# Side-chain replacements in a minibinder designed against a bacterial DUF6922 protein

The target was a bacterial DUF6922 domain-containing protein, or possibly one domain of it. Its site was a largely helical surface of aromatic and aliphatic side chains with polar groups alongside, approached by a 71-residue minibinder. All structures and effects on binding described here came from computational prediction, not from laboratory measurement.

Target sequence: MTETLLPESLKKYFWDCDFKHLSMKNYAFFICERILNYGDIPSLHWLFTQIDRTFLTEVIINSKNLNDKTRNYWNLILYEP

Starting binder sequence: MSPEERRRAFARAVRRIARELSPADREALILAGSEVAQHLDDADPAEVYRRLTRTMSPAGKEEVLRRLLRQ

In silico complex, binder last:
């Protein structure tokens, strides 16, 4: 897995940690959760250049940190029976 | 309509409209929908339209508006 540094524009979503330490190599699940919960459209666009549908599905299903509104929206976008 | 039912209806509408859009406008709509879903309980329809379409092409904005007015 190649280490990918986060664009500086994302720093505001990671107020509680050392932003320069974050990378998709080591923190992809956490970064995905945070951007899905709080990200604006450009931030979400960036996220989707970094992950695929399988990874997104895993986060939507398994995360304990997504708010209910975020989880419900993406469930219906991805898995509507 | 309950807040949960409204949120489900919103997501279904986004998915349905997105199928009719160019790939770029589809992505814009789906991503904007994630943001709007966070605030749907407090937003009026005009605000929802503006937030959903902010980054779309003029053709995409017209398509969304047309679909919203058909109800």
């Amino acid at each position: 897995m190649t280490e990918t540094l986060l664009p500086e524009s994302l720093k505001k979503y990671f107020w509680d940690c050392d932003f320069k330490h974050l990378s998709m190599k080591n923190y992809a699940f956490f970064i995905c959760e945070r951007i899905l919960n709080y990200g604006d459209i450009p931030s979400l666009h960036w996220l989707f250049t970094q992950i695929d549908r399988t990874f997104l599905t895993e986060v939507i299903i398994n995360s304990k940190n997504l708010n209910d509104k975020t989880r419900n929206y993406w469930n219906l976008i991805l898995y509507e029976p | 309509m309950s807040p949960e039912e409204r949120r489900r209806a919103f997501a279904r509408a986004v998915r349905r409209i997105a199928r009719e859009l160019s790939p770029a406008d589809r992505e814009a709509l789906i991503l904007a929908g994630s943001e709007v879903a966070q605030h749907l309980d407090d937003a009026d329809p005009a605000e929802v339209y503006r937030r959903l379409t902010r980054t779309m092409s003029p053709a995409g904005k017209e398509e969304v508006l047309r679909r919203l007015l058909r109800q």

Initially, the binder's first helix lay against target Lys69, Tyr73, Leu76 and Ile77, while its second crossed Tyr73 and Trp74 and reached Ile41, Leu44, His45 and Phe48. Each design was made from, and compared with, the best so far, called the incumbent. Replaced residues always belong to the binder.

1. With asparagine in place of Arg15 and methionine in place of Ala32, predicted affinity was lower than at the start. Arg15 had hydrogen-bonded to the backbone of target Leu76, and Ala32 had rested against target Ile41. Asparagine may have been too short or methionine too bulky, but no reliable complex emerged to distinguish these possibilities.

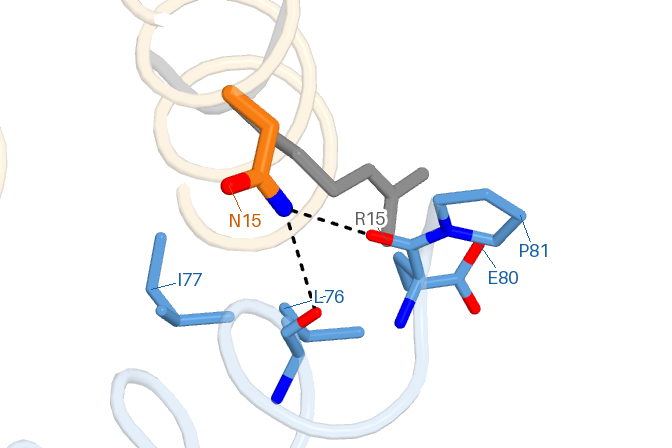
Asparagine in place of Arg15 near target Leu76 and Ile77, with the old side chain gray, the new one orange and target residues blue. Throughout, dashed lines are the polar contacts of just the one model drawn; some don't hold up in repeat predictions, and the text doesn't count them.

2. Leucine in place of Arg12, tyrosine in place of Arg15, and arginine in place of both Leu31 and Ala37 gave a design expected to bind more weakly. Its placement was uncertain. Leu31 had nestled among target Leu44, His45, Phe48 and Trp74, a mostly nonpolar setting likely to disfavor a charge, although the other replacements could also have contributed.

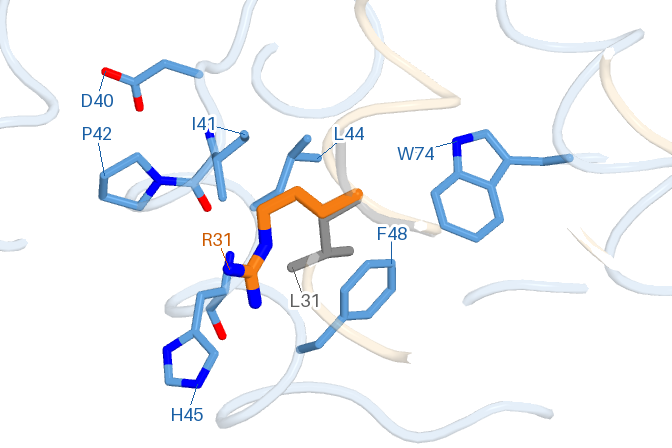
Arginine in place of Leu31, laid onto the earlier pose, beside target Leu44, His45, Phe48 and Trp74.

3. Glutamate in place of Ala32, together with glycine in place of Asp41, lowered predicted affinity. No dependable pose was found. The former would set a charge against target Ile41, and the latter, at a position that only grazed target Lys69, may have loosened the second helix.

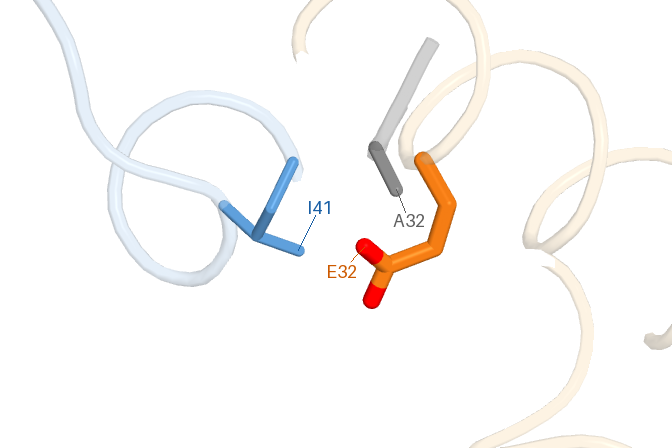
Glutamate in place of Ala32, near target Ile41.

4. This design had leucine in place of both Val14 and Arg15, phenylalanine in place of Gly33 and glutamate in place of Asp41, and was expected to be a weaker binder. Its pose was unresolved. Crowding was plausible where Val14 had met target Ile77 and Gly33 had skirted target Tyr73, and leucine could not supply Arg15's hydrogen bond.

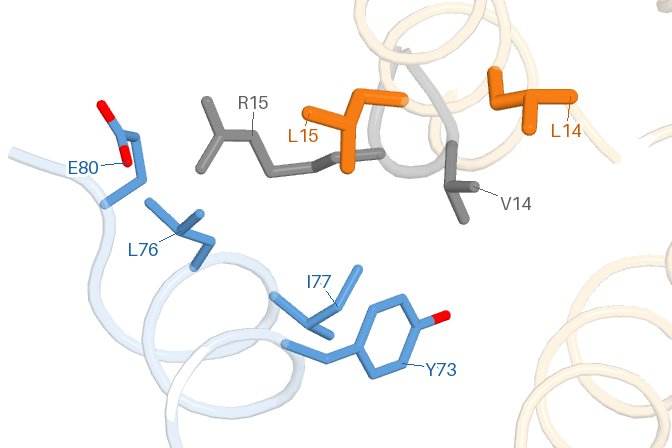
Leucines in place of Val14 and Arg15, laid onto the earlier pose, near target Tyr73, Leu76 and Ile77.

5. Methionine in place of Ala37 raised predicted affinity, and this design became the incumbent. Alanine had touched only target Tyr73, whereas the longer, flexible methionine also reached target Lys69, probably covering more surface. Binder Glu35 additionally came to lie against target Ile41.

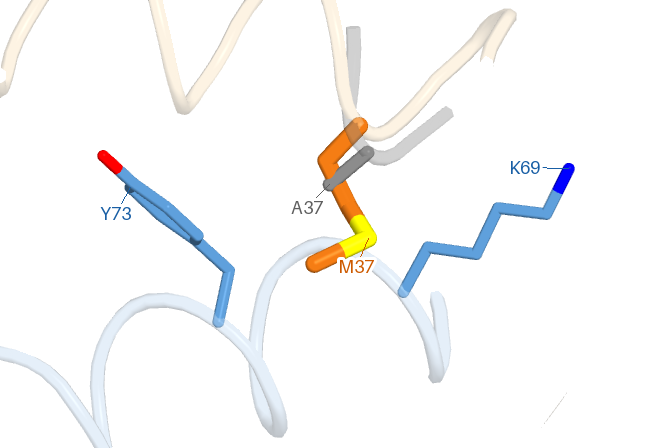
Methionine in place of Ala37, with target Lys69 and Tyr73.

6. Predicted affinity fell with glutamine in place of Arg7, valine in place of Phe10, leucine in place of Glu35 and alanine in place of Met37. The complex could not be modelled reliably. Glutamine removed a positive charge near target Lys69, but the design also gave up methionine's reach and the side chain through which Glu35 had hydrogen-bonded to the backbone of target Ile41.

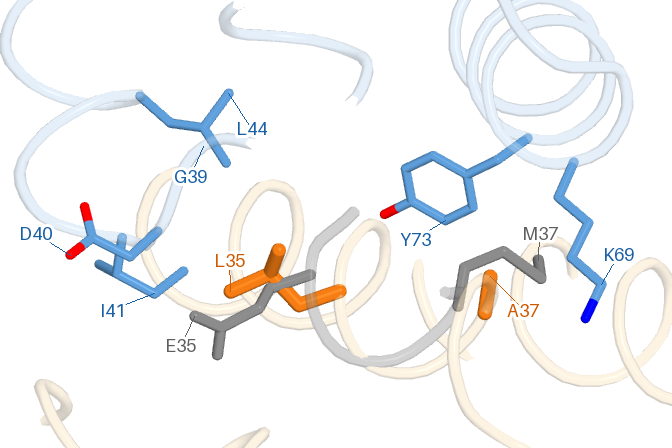
Leucine in place of Glu35 and alanine in place of Met37, near target Ile41, Lys69 and Tyr73.

7. Threonine in place of Phe10 and leucine in place of Ile30 yielded what was expected to be a stronger binder, and both were carried forward. Position 10 lost its marginal contact with target Tyr73. Leu30 kept the backbone hydrogen bond to Tyr73 and the contact with target Ile77, but left target Trp74. Binder Arg12 and Arg15 newly engaged target Glu80, through a salt bridge and a backbone hydrogen bond respectively, while several other contacts lapsed. The gain could not be assigned to either replacement.

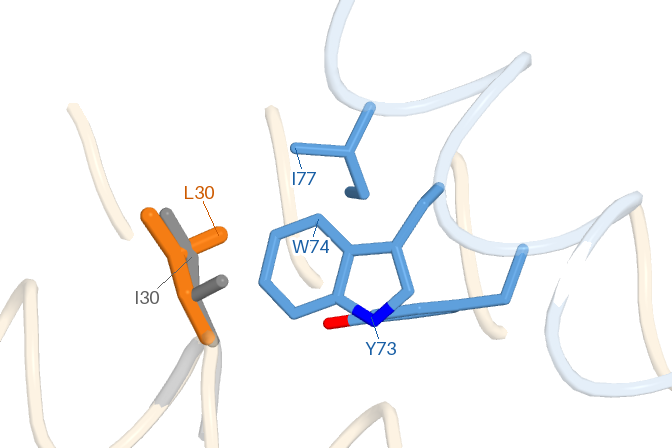
Leucine in place of Ile30, with target Tyr73, Trp74 and Ile77.

8. With phenylalanine in place of both Thr10 and Met56, histidine in place of Ser34 and serine in place of Met37, predicted affinity was higher, making this the incumbent. Ser34 had touched target Tyr73 and Trp74 and hydrogen-bonded to the latter. His34 kept these interactions, extended to target Leu36, Leu44 and Thr70, and added hydrogen bonds involving the Leu36 backbone and Tyr73. Phe10 and Ser37 lay against Tyr73, while Phe56 made no lasting target contact. Histidine seemed the likeliest contributor, though it was not introduced alone.

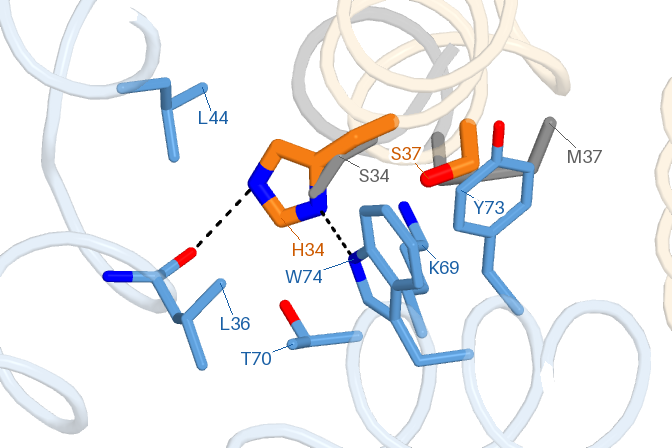
Histidine in place of Ser34 and serine in place of Met37, among target Leu36, Leu44, Thr70, Tyr73 and Trp74.

9. Glutamine in place of His34 made predicted affinity much lower. Histidine's network around target Leu36, Tyr73 and Trp74 gave way to an uncertain pose. Glutamine can also form hydrogen bonds, so the fit of the flat, rigid ring probably mattered as well as its polarity.

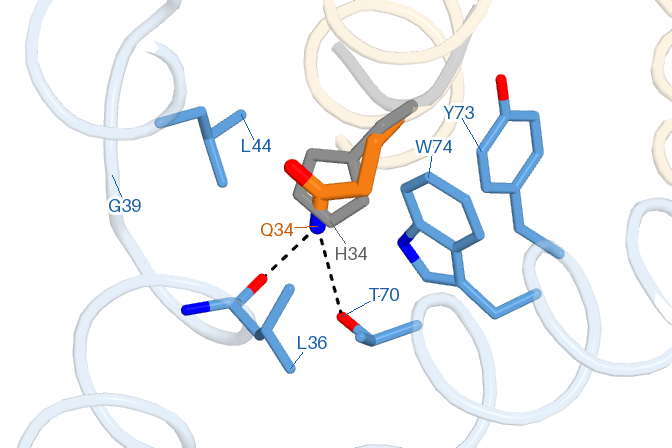
Glutamine in place of His34, near target Leu36, Tyr73 and Trp74.

10. A much weaker binder was expected with arginine in place of Leu29. Both side chains only brushed target Tyr73. Binder Val14 lost target Ile77, while Arg15 gained contacts with target Glu80 and Pro81. These shifts hardly explained so large a drop; leucine may have supported the binder's own fold.

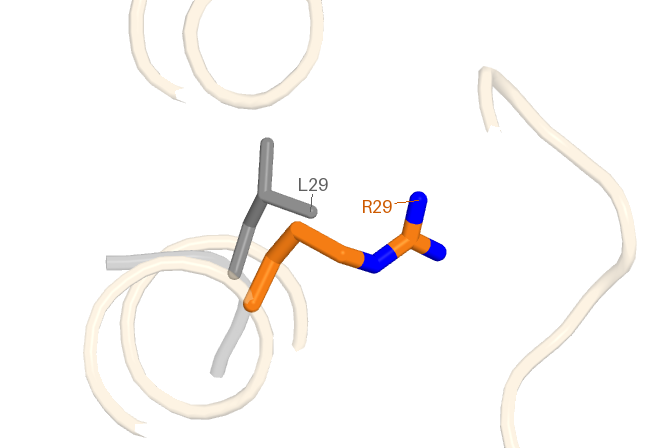
Arginine in place of Leu29, with no target residue close enough to draw.

11. Arginine in place of Gln71 left predicted affinity about the same, and the incumbent was retained. Neither side chain at the binder's end made sustained contact with the target.

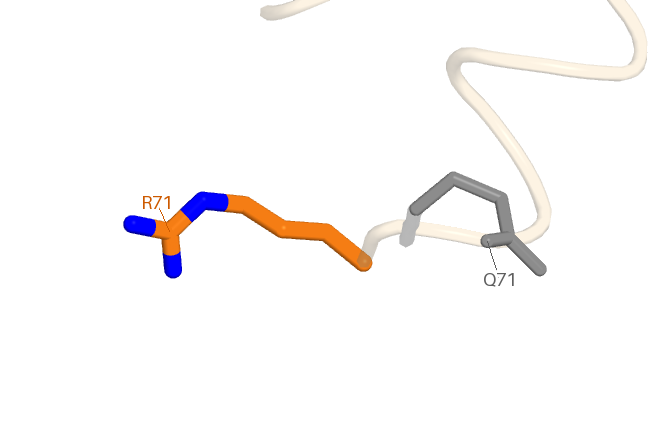
Arginine in place of Gln71, with the old binder laid onto the new pose and no target residue nearby.

12. With valine in place of Leu65, predicted affinity dropped sharply. Neither residue, in the fourth helix, engaged the target, so interface contacts offered no explanation. Valine, smaller and less suited to helices, may have compromised the binder's internal packing.

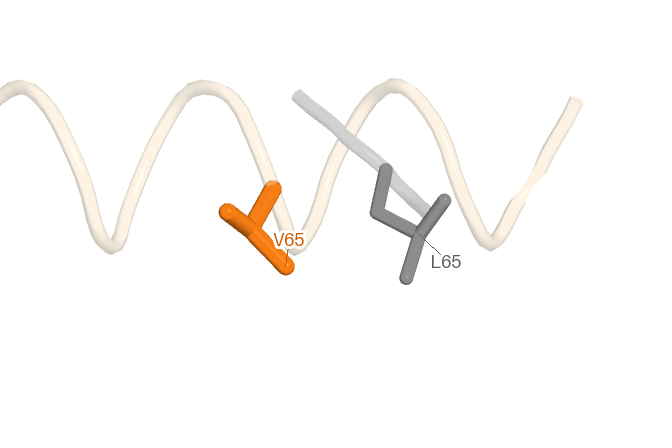
Valine in place of Leu65, with no target residue within drawing range.

13. The design with asparagine in place of Ser37 was expected to be a stronger binder and became the incumbent. Asparagine stayed against target Tyr73 and added a hydrogen bond to the backbone of target Lys69, which binder Arg7 also touched again. As with methionine earlier, reaching Lys69 while remaining on Tyr73 appeared to help.

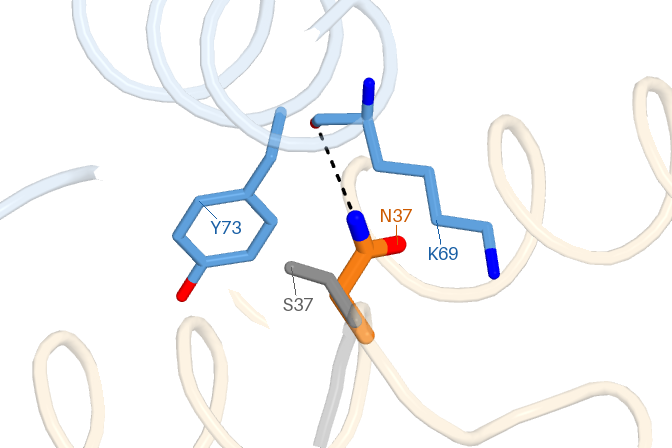
Asparagine in place of Ser37, with target Lys69 and Tyr73.

14. Tyrosine in place of Val14 and isoleucine in place of Gly33 gave far lower predicted affinity. No trustworthy pose remained. As in design 4, both positions had been enlarged, suggesting limited room beside target Ile77 or Tyr73, though neither was tested separately.

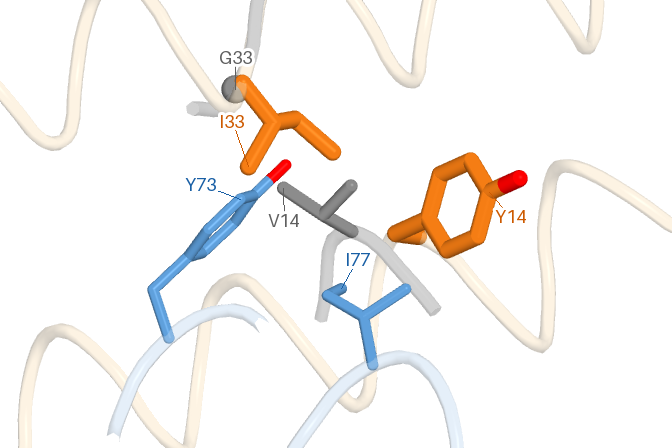
Tyrosine in place of Val14 and isoleucine in place of Gly33, near target Tyr73 and Ile77.

15. Combining glycine in place of Arg8, proline in place of Arg15, lysine in place of Leu29 and glutamate in place of Leu30 was expected to give a much weaker binder. Its position on the target was undetermined. Arg8, Arg15 and Leu30 had covered target Leu76 and Ile77, which would poorly accommodate a carboxylate, and glycine and proline both tend to destabilize helices.

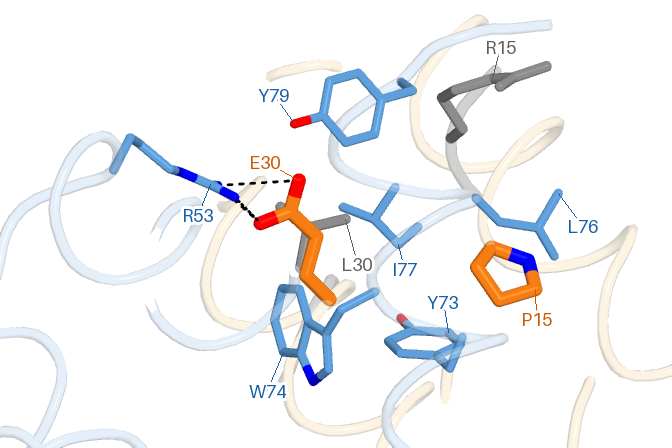
Glutamate in place of Leu30 and proline in place of Arg15, near target Tyr73, Leu76 and Ile77.

16. Predicted affinity was far lower with proline in place of Leu30 and glutamine in place of Gly33. The pose was again unreliable. Leu30 had touched target Ile77 and hydrogen-bonded through its backbone to target Tyr73. Proline may have distorted this stretch of helix, or glutamine may have crowded it.

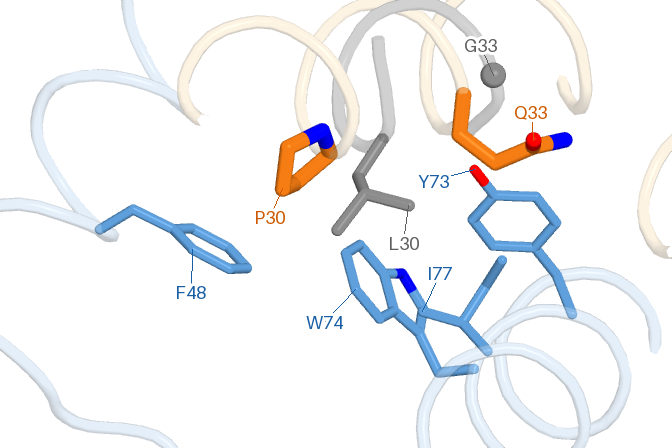
Proline in place of Leu30 and glutamine in place of Gly33, laid onto the earlier pose, near target Tyr73, Trp74 and Ile77.

17. Phenylalanine in place of Arg15 greatly reduced predicted affinity. Arginine had lain along target Ile77 while hydrogen-bonding to the backbone of target Leu76, and no credible pose formed without it. This single replacement suggested a need for a long hydrogen-bond donor, consistent with the earlier designs carrying asparagine, tyrosine, leucine or proline here.

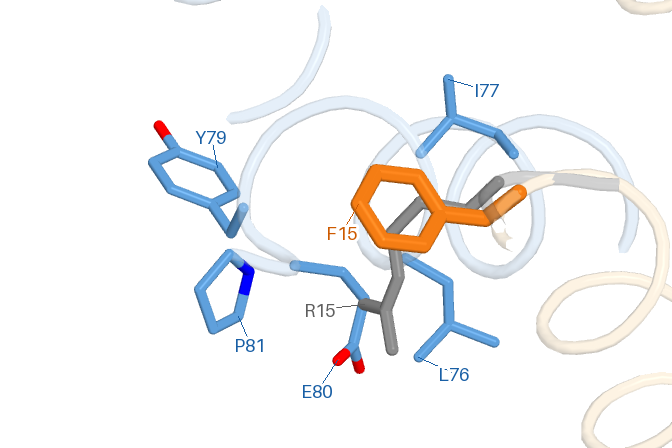
Phenylalanine in place of Arg15, near target Leu76, Ile77 and Tyr79.

Design 13 was the best overall, with a confidently modelled interface and much higher predicted affinity than the start. It differed from the start by Leu30, His34, Asn37 and Phe56, with Phe10 having been restored.

Final binder sequence: MSPEERRRAFARAVRRIARELSPADREALLLAGHEVNQHLDDADPAEVYRRLTRTFSPAGKEEVLRRLLRQ

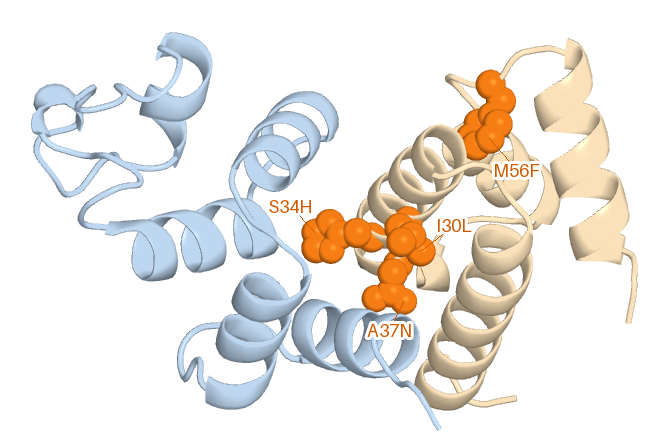
The final complex, with the target pale blue, the binder pale orange and side chains that differ from the start as orange spheres.

For this target, the predictions favored a binder that surrounded Tyr73 and Trp74 and hydrogen-bonded to the nearby backbone. The clearest preferences were histidine at binder position 34, reaching target Leu36; asparagine at 37, reaching target Lys69; and arginine at 15, reaching target Leu76. Nonpolar support came from binder Ala11 against target Tyr73 and Leu76, Val14 and Leu30 against target Ile77, and Leu31 among target Leu44, His45, Phe48 and Trp74. At the edges, binder Arg19, Glu27 and Gln38 hydrogen-bonded to target Tyr79, His45 and Thr70, respectively.

The predictions disfavored replacing Arg15 or His34, and favored keeping Leu29 and Leu65 despite their scant or absent target contact. On weaker evidence from combined replacements, they also argued against bulk at binder positions 14 and 33, charge at 30 to 32, and proline in the contacting helices.